Mutating a minibinder against a bacterial tRNA methyltransferase

The target is a putative bacterial tRNA (cytidine(34)-2'-O)-methyltransferase.

Target sequence: MLFNIVLVEPEIPANTGNIARTCSVTGCSLHLVKPLGFSIEDKYLKRAGLDYWNTLDINLYNNLDDFLAKTNPALLYYATTKAKRGFTEIAYPTGAYFVFGKETKGLPEMLLRKEQERCIRVPMGFQARSLNLSNTVAIVVYEAFRQHGFQGLS

Starting minibinder: SSLYEEVRKLGIQDPELFVSLMVLFIEVKRGEVSVEKAIKVLRKLKKKYKNAKVRYGGETISFPEAMDRLIKALKKYGKEKEAEENQ

All the structures and binding effects here are computed, not measured, and they may be mistaken.

Mutant 1. The R30S/Y49F variant, modelled with the target, is seemingly a weaker binder than the starting design, our first reference. It shortens Arg30 in the binder's second helix and removes the hydroxyl from Tyr49 in its third. Neither design settles into a reliable position on the target, so contacts cannot explain the decline. We keep the starting design.

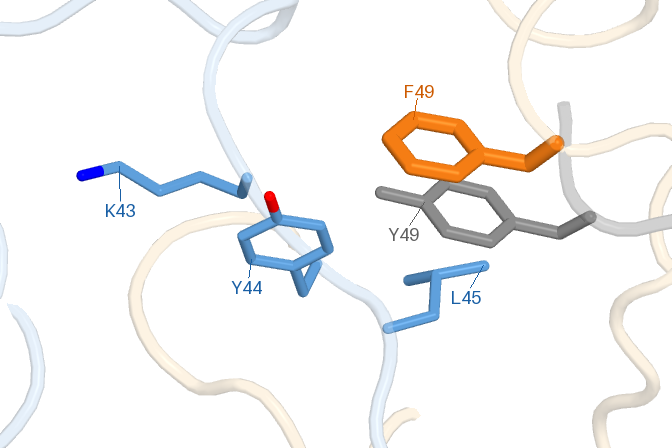
Y49F near target Lys43, Tyr44 and Leu45, with the old side chain in gray, the new one in orange and the target's residues in blue. Throughout, dashed lines are the polar contacts of just the one model drawn; the text follows the consensus of the predictions, so the two can differ.

Mutant 2. The I12N/E16M pair is predicted to boost affinity, and for the first time we have a credible complex. Met16, in the binder's second helix, lies against target Pro13, Thr16, Gly17, Phe38 and Tyr44. That patch is largely nonpolar, so a flexible, uncharged methionine plausibly suits it better than glutamate. Asn12, in the preceding loop, only grazes target Gly49, Leu50, Asp51 and Trp53. The mutations arrive together, so we cannot divide the credit. Both go into the new reference.

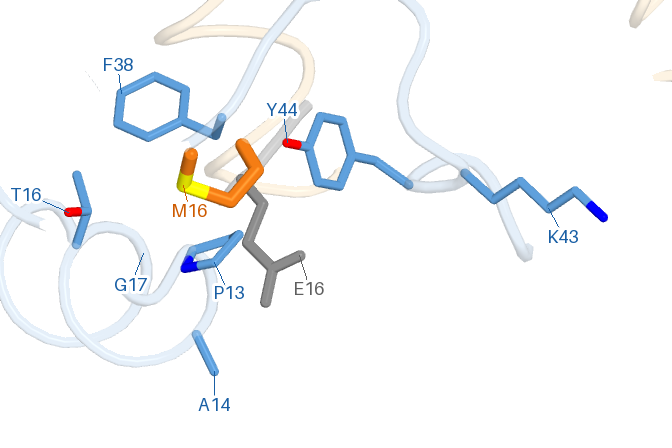
E16M among target Pro13, Thr16, Gly17, Phe38 and Tyr44.

Mutant 3. Against the target, F18L is predicted to perform worse than the reference. Phe18, also in the binder's second helix, reaches three hydrophobic target residues: Trp53, Leu56 and Ile58. Leucine keeps only Trp53. It is tempting to blame the lost reach, but one substitution cannot tell us whether size or shape matters here. Phe18 stays.

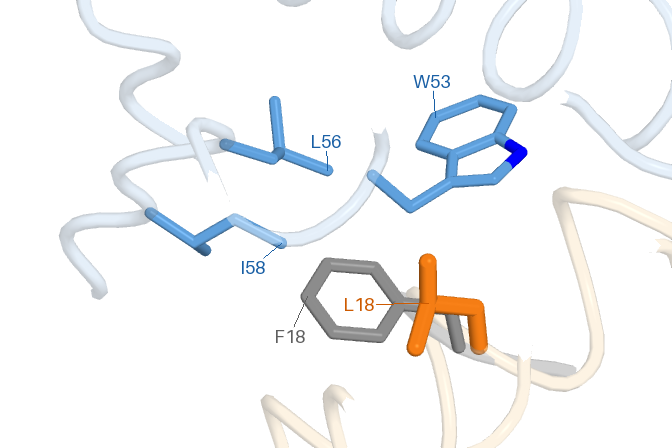
F18L beside target Trp53, Leu56 and Ile58.

Mutant 4. The binder with F18V is expected to roughly match the reference. Valine, like leucine, touches only target Trp53, while farther along the helix binder Arg30 trades its packing on target Leu60 for a hydrogen bond to target Asn62. So a smaller residue gives up the same contacts at no apparent cost, and lost reach alone cannot explain the leucine result. The reference is unchanged.

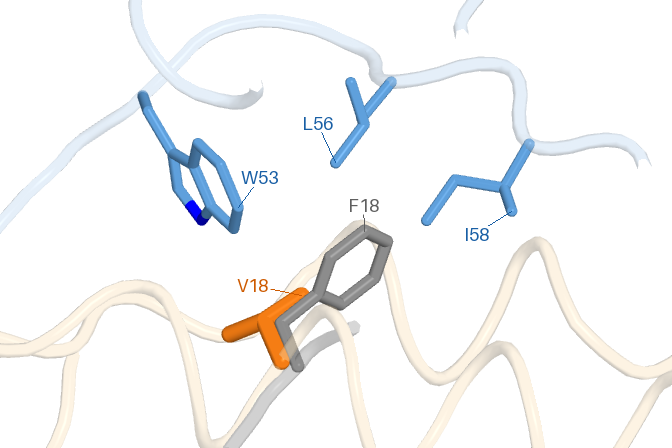
F18V with target Trp53, Leu56 and Ile58.

Mutant 5. S20E/L45I leaves us with a weaker binder in the prediction. Binder Ser20 and Leu45, on the second and third helices, both rest against target Ile40. Ile45 keeps that contact, and Glu20 extends to target Phe38 and Ser39 and hydrogen-bonds to the backbone of target Ile40. But look at the neighbours: binder Asp14 and Met16 lose target Tyr44, and binder Val19 loses target Phe38. The longer, charged side chain may be disturbing their fit, though the other mutation could contribute. We keep neither.

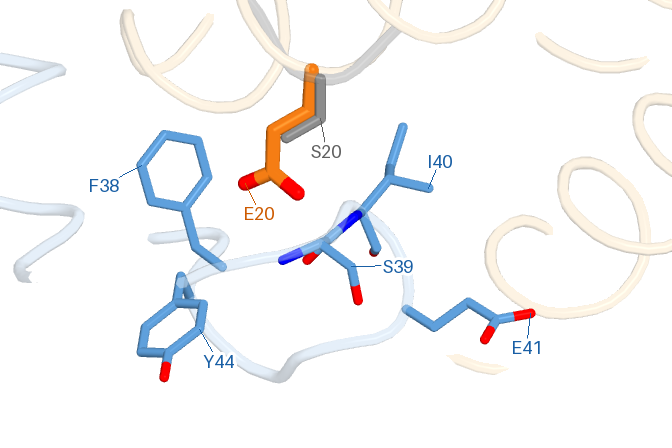
S20E next to target Phe38, Ser39, Ile40 and Tyr44.

Mutant 6. For R30Q/R55K/I61V, the computed affinity is an improvement over the reference. Binder Arg30 packs against target Leu60 and hydrogen-bonds to its backbone, whereas glutamine hardly reaches it. Positions 55 and 61, on the binder's two strands, make no lasting contact with the target before or after. Binder Val19 also loses target Ile58, and binder Glu32 loses its salt bridge to target Lys34. These contacts do not account for the gain, and no single mutation can claim it. All three are carried forward.

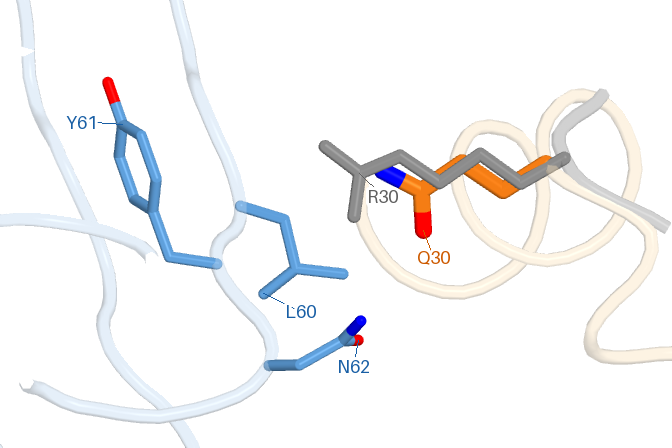
R30Q near target Leu60, Tyr61 and Asn62.

Mutant 7. The S20F variant, modelled in the complex, appears to be a far weaker binder. In the current reference, binder Ser20 packs on target Ile40 and hydrogen-bonds to target Tyr44. Phenylalanine adds contact with target Phe38 but cannot make that bond. Binder Leu17 comes away from target Tyr44, and binder Leu21 and Val41 from target Ile40, although binder Tyr49 finds new contacts at target Ile40 and Glu41. The ring probably takes up room that the surrounding residues need to close on this target loop. Ser20 stays.

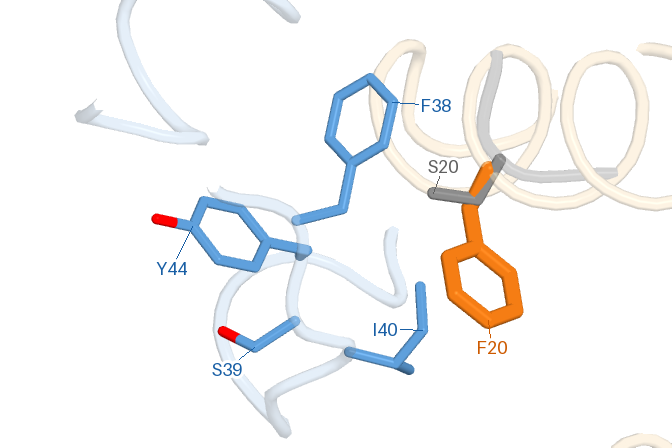
S20F against target Phe38, Ser39, Ile40 and Tyr44.

Mutant 8. The Q13W mutation raises the predicted affinity. Gln13, in the binder's first loop, only brushes the target, but tryptophan lays its broad ring against target Tyr44, Leu45 and Lys46. Backbone hydrogen bonds appear nearby, from binder Arg8 to target Trp53 and from binder Asn12 to target Arg47, and Asn12 also bonds to the backbone of target Gly49. The cost is the contact between binder Tyr49 and target Leu45. The ring likely holds the two loops together so that their polar groups can pair. This becomes the reference.

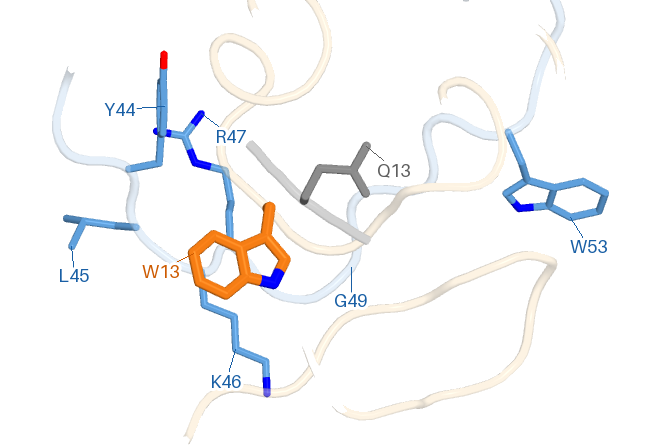
Q13W alongside target Tyr44, Leu45, Lys46 and Arg47.

Mutant 9. In the model, M16G performs far worse against the target than the reference. Binder Met16 covers the patch from target Pro13 to Phe38 and Tyr44, and with glycine there is no longer a dependable binding pose. Glycine removes the whole side chain and also tends to destabilize helices, so either effect could be responsible. We retain Met16.

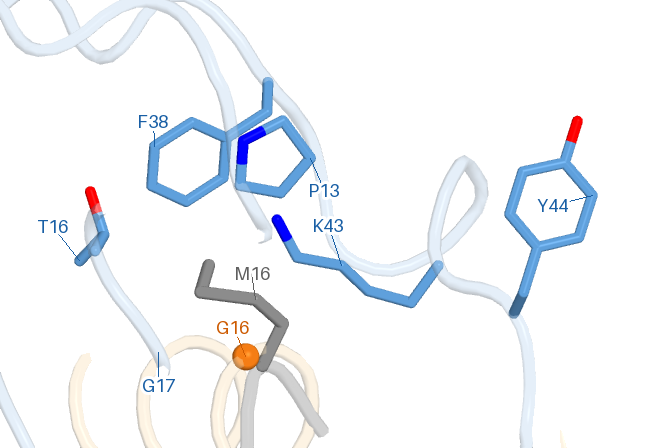
M16G facing target Pro13, Thr16, Gly17, Phe38 and Tyr44.

Mutant 10. The binder with W13V/M16E is predicted to underperform the reference. Valine makes only glancing contact where tryptophan packed along the target loop. Glu16 touches target Pro13, Ala14 and Gly17 but loses Thr16, Phe38 and Tyr44. Binder Asp14 picks up target Leu45 and the backbone of Lys46, yet the three hydrogen bonds that came with Trp13 disappear. Losing the ring and placing a charge on a nonpolar patch could both hurt, and this mutant cannot separate them. Both are dropped.

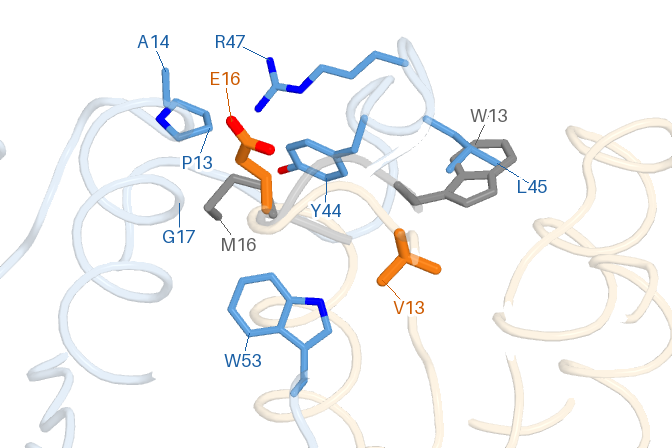
W13V/M16E with target Pro13, Ala14, Gly17, Tyr44, Leu45 and Trp53.

Mutant 11. S20I yields a much weaker binder by prediction. Like phenylalanine, isoleucine packs on target Phe38 and Ile40 and forfeits serine's hydrogen bond to target Tyr44. The binder's loop rearranges too: Trp13 gains target Arg47 and Asp14 gains target Lys46, while Arg8 and Asn12 lose those same three hydrogen bonds. Every larger residue so far at position 20 comes with losses elsewhere, which suggests a tight space suited to a small polar group. We stay with serine.

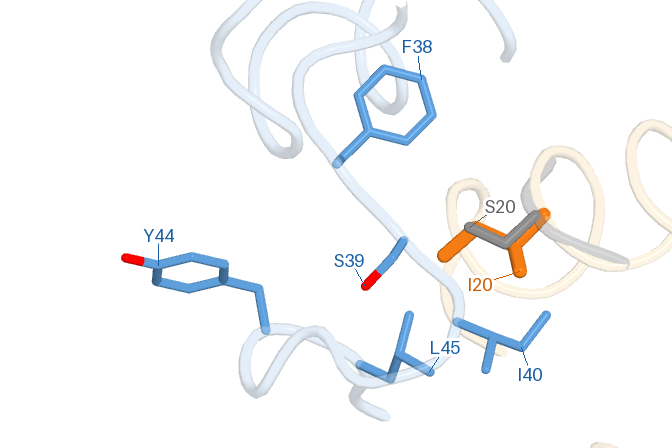
S20I beside target Phe38, Ile40 and Tyr44.

Mutant 12. With M16A, the computed affinity shows no real departure from the reference. Alanine keeps just target Pro13 and Tyr44, and its neighbours adjust. Binder Val19 moves from target Phe38 to target Thr16, binder Pro15 meets target Arg21, and the backbone of binder Leu10 hydrogen-bonds to target Trp53. So methionine's length seems dispensable. Set beside glycine, this suggests that the position needs some nonpolar contact, support for the helix, or both. With no gain, Met16 remains.

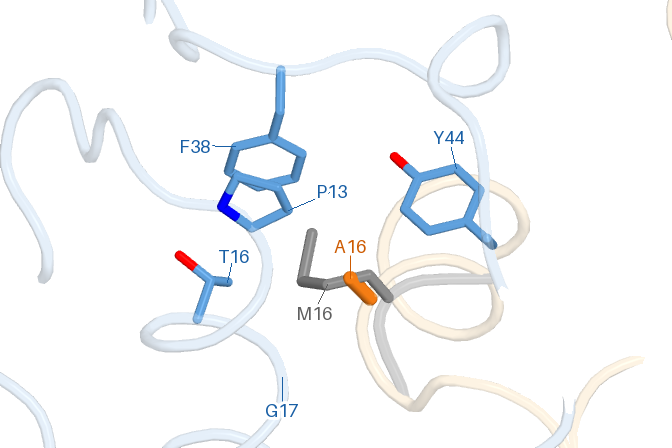
M16A near target Pro13, Thr16, Gly17, Phe38 and Tyr44.

Mutant 13. Modelled with the target, the V23W variant looks like a far weaker binder. Val23, on the binder's second helix, fits against target Leu36 and Leu60. With tryptophan, the binder has no convincing placement at all. The side chain is still hydrophobic, so the likely trouble is bulk in a spot that valine already fills. We keep Val23.

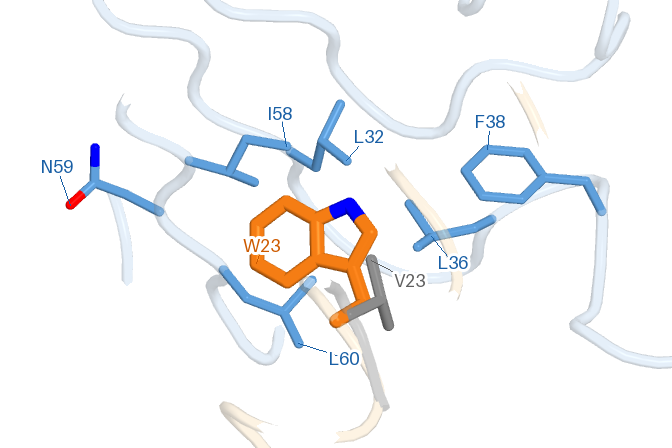
V23W laid onto the reference's pose, among target Leu32, Leu36, Phe38, Ile58 and Leu60.

Mutant 14. The F18I mutation is expected to strengthen affinity. In this reference, binder Phe18 packs on target Leu56 and Ile58. Isoleucine sits against target Trp53 instead, while binder Val19 gains target Ile58 and binder Met22 gains target Leu56, so the hydrophobic surface stays covered. Leucine and valine also touched only Trp53, so that contact cannot explain their different outcomes. Perhaps branching near the backbone, which valine and isoleucine share, fits better than leucine's shape, although those two were tried in an earlier reference. Ile18 is carried forward.

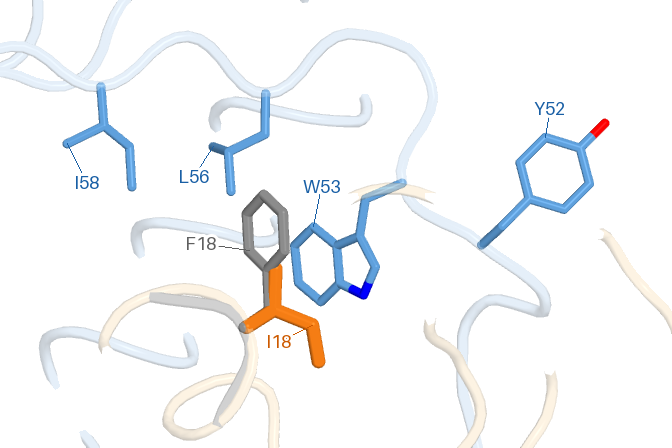
F18I beside target Tyr52, Trp53, Leu56 and Ile58.

Mutant 15. Against the target, M16R is predicted to fare far worse than the reference. Arginine touches only target Pro13 and Ala14, giving up methionine's contacts with target Thr16, Gly17, Phe38 and Tyr44. Binder Asn12 loses its bonds to target Arg47 and Gly49, and binder Trp13 loses target Leu45. Since alanine manages with few contacts, the likelier problem is a large charged group on this nonpolar patch. The reference stands.

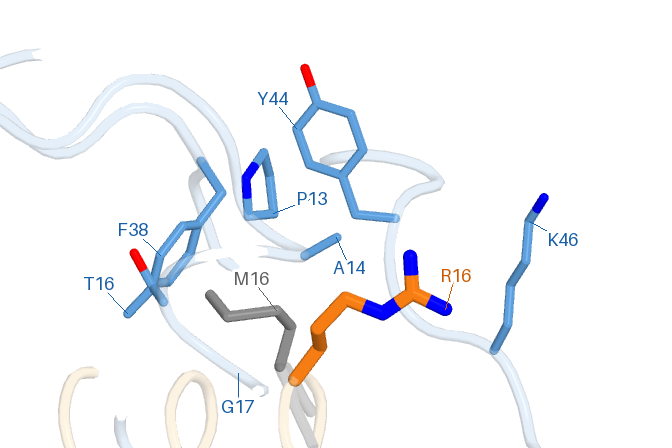
M16R with target Pro13, Ala14, Thr16, Gly17, Phe38 and Tyr44.

The best design overall is mutant 14, which carries I12N/Q13W/E16M/F18I/R30Q/R55K/I61V. It is predicted to bind far better than the starting design, and its interface is modelled with confidence.

Final minibinder: SSLYEEVRKLGNWDPMLIVSLMVLFIEVKQGEVSVEKAIKVLRKLKKKYKNAKVKYGGETVSFPEAMDRLIKALKKYGKEKEAEENQ

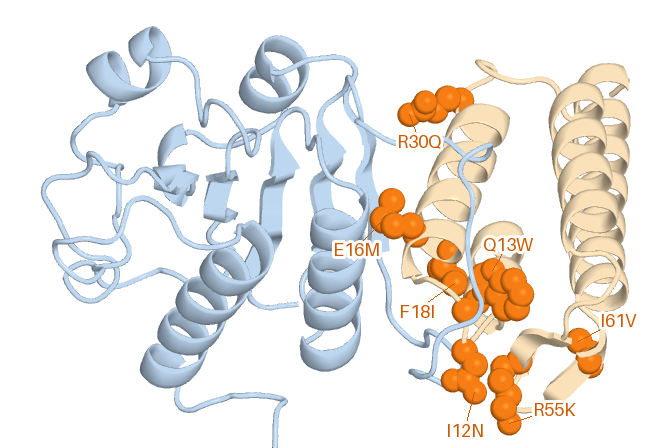
The whole final complex, with the target in pale blue, the binder in pale orange and the side chains that differ from the start as orange spheres.

So what does this target want from a binder? The predictions favor a helix with a closely fitting hydrophobic face. Binder Ile18 meets target Trp53, and binder Val19, Met22, Val23 and Ile26 cover target Leu36, Phe38, Leu56, Ile58 and Leu60. Binder Leu21, Val41 and Leu45 gather around target Ile40. Ahead of that helix, the predictions favor a large aromatic residue at position 13, with binder Arg8, Asn12, Trp13 and Asp14 hydrogen-bonding to the backbone of the target's loop from Leu45 to Leu56. Salt bridges join binder Asp14, Glu27 and Lys44 to target Arg47, Lys34 and Glu41, respectively, though no mutant tests them directly.

Along the helix, the models prefer a nonpolar methionine or alanine at 16, isoleucine at 18, a small serine that can bond to target Tyr44 at 20, and a compact valine at 23. They argue against glycine or charge at 16, leucine at 18, and added bulk at 20 or 23, where even a hydrophobic side chain seems to cost the fit of everything around it.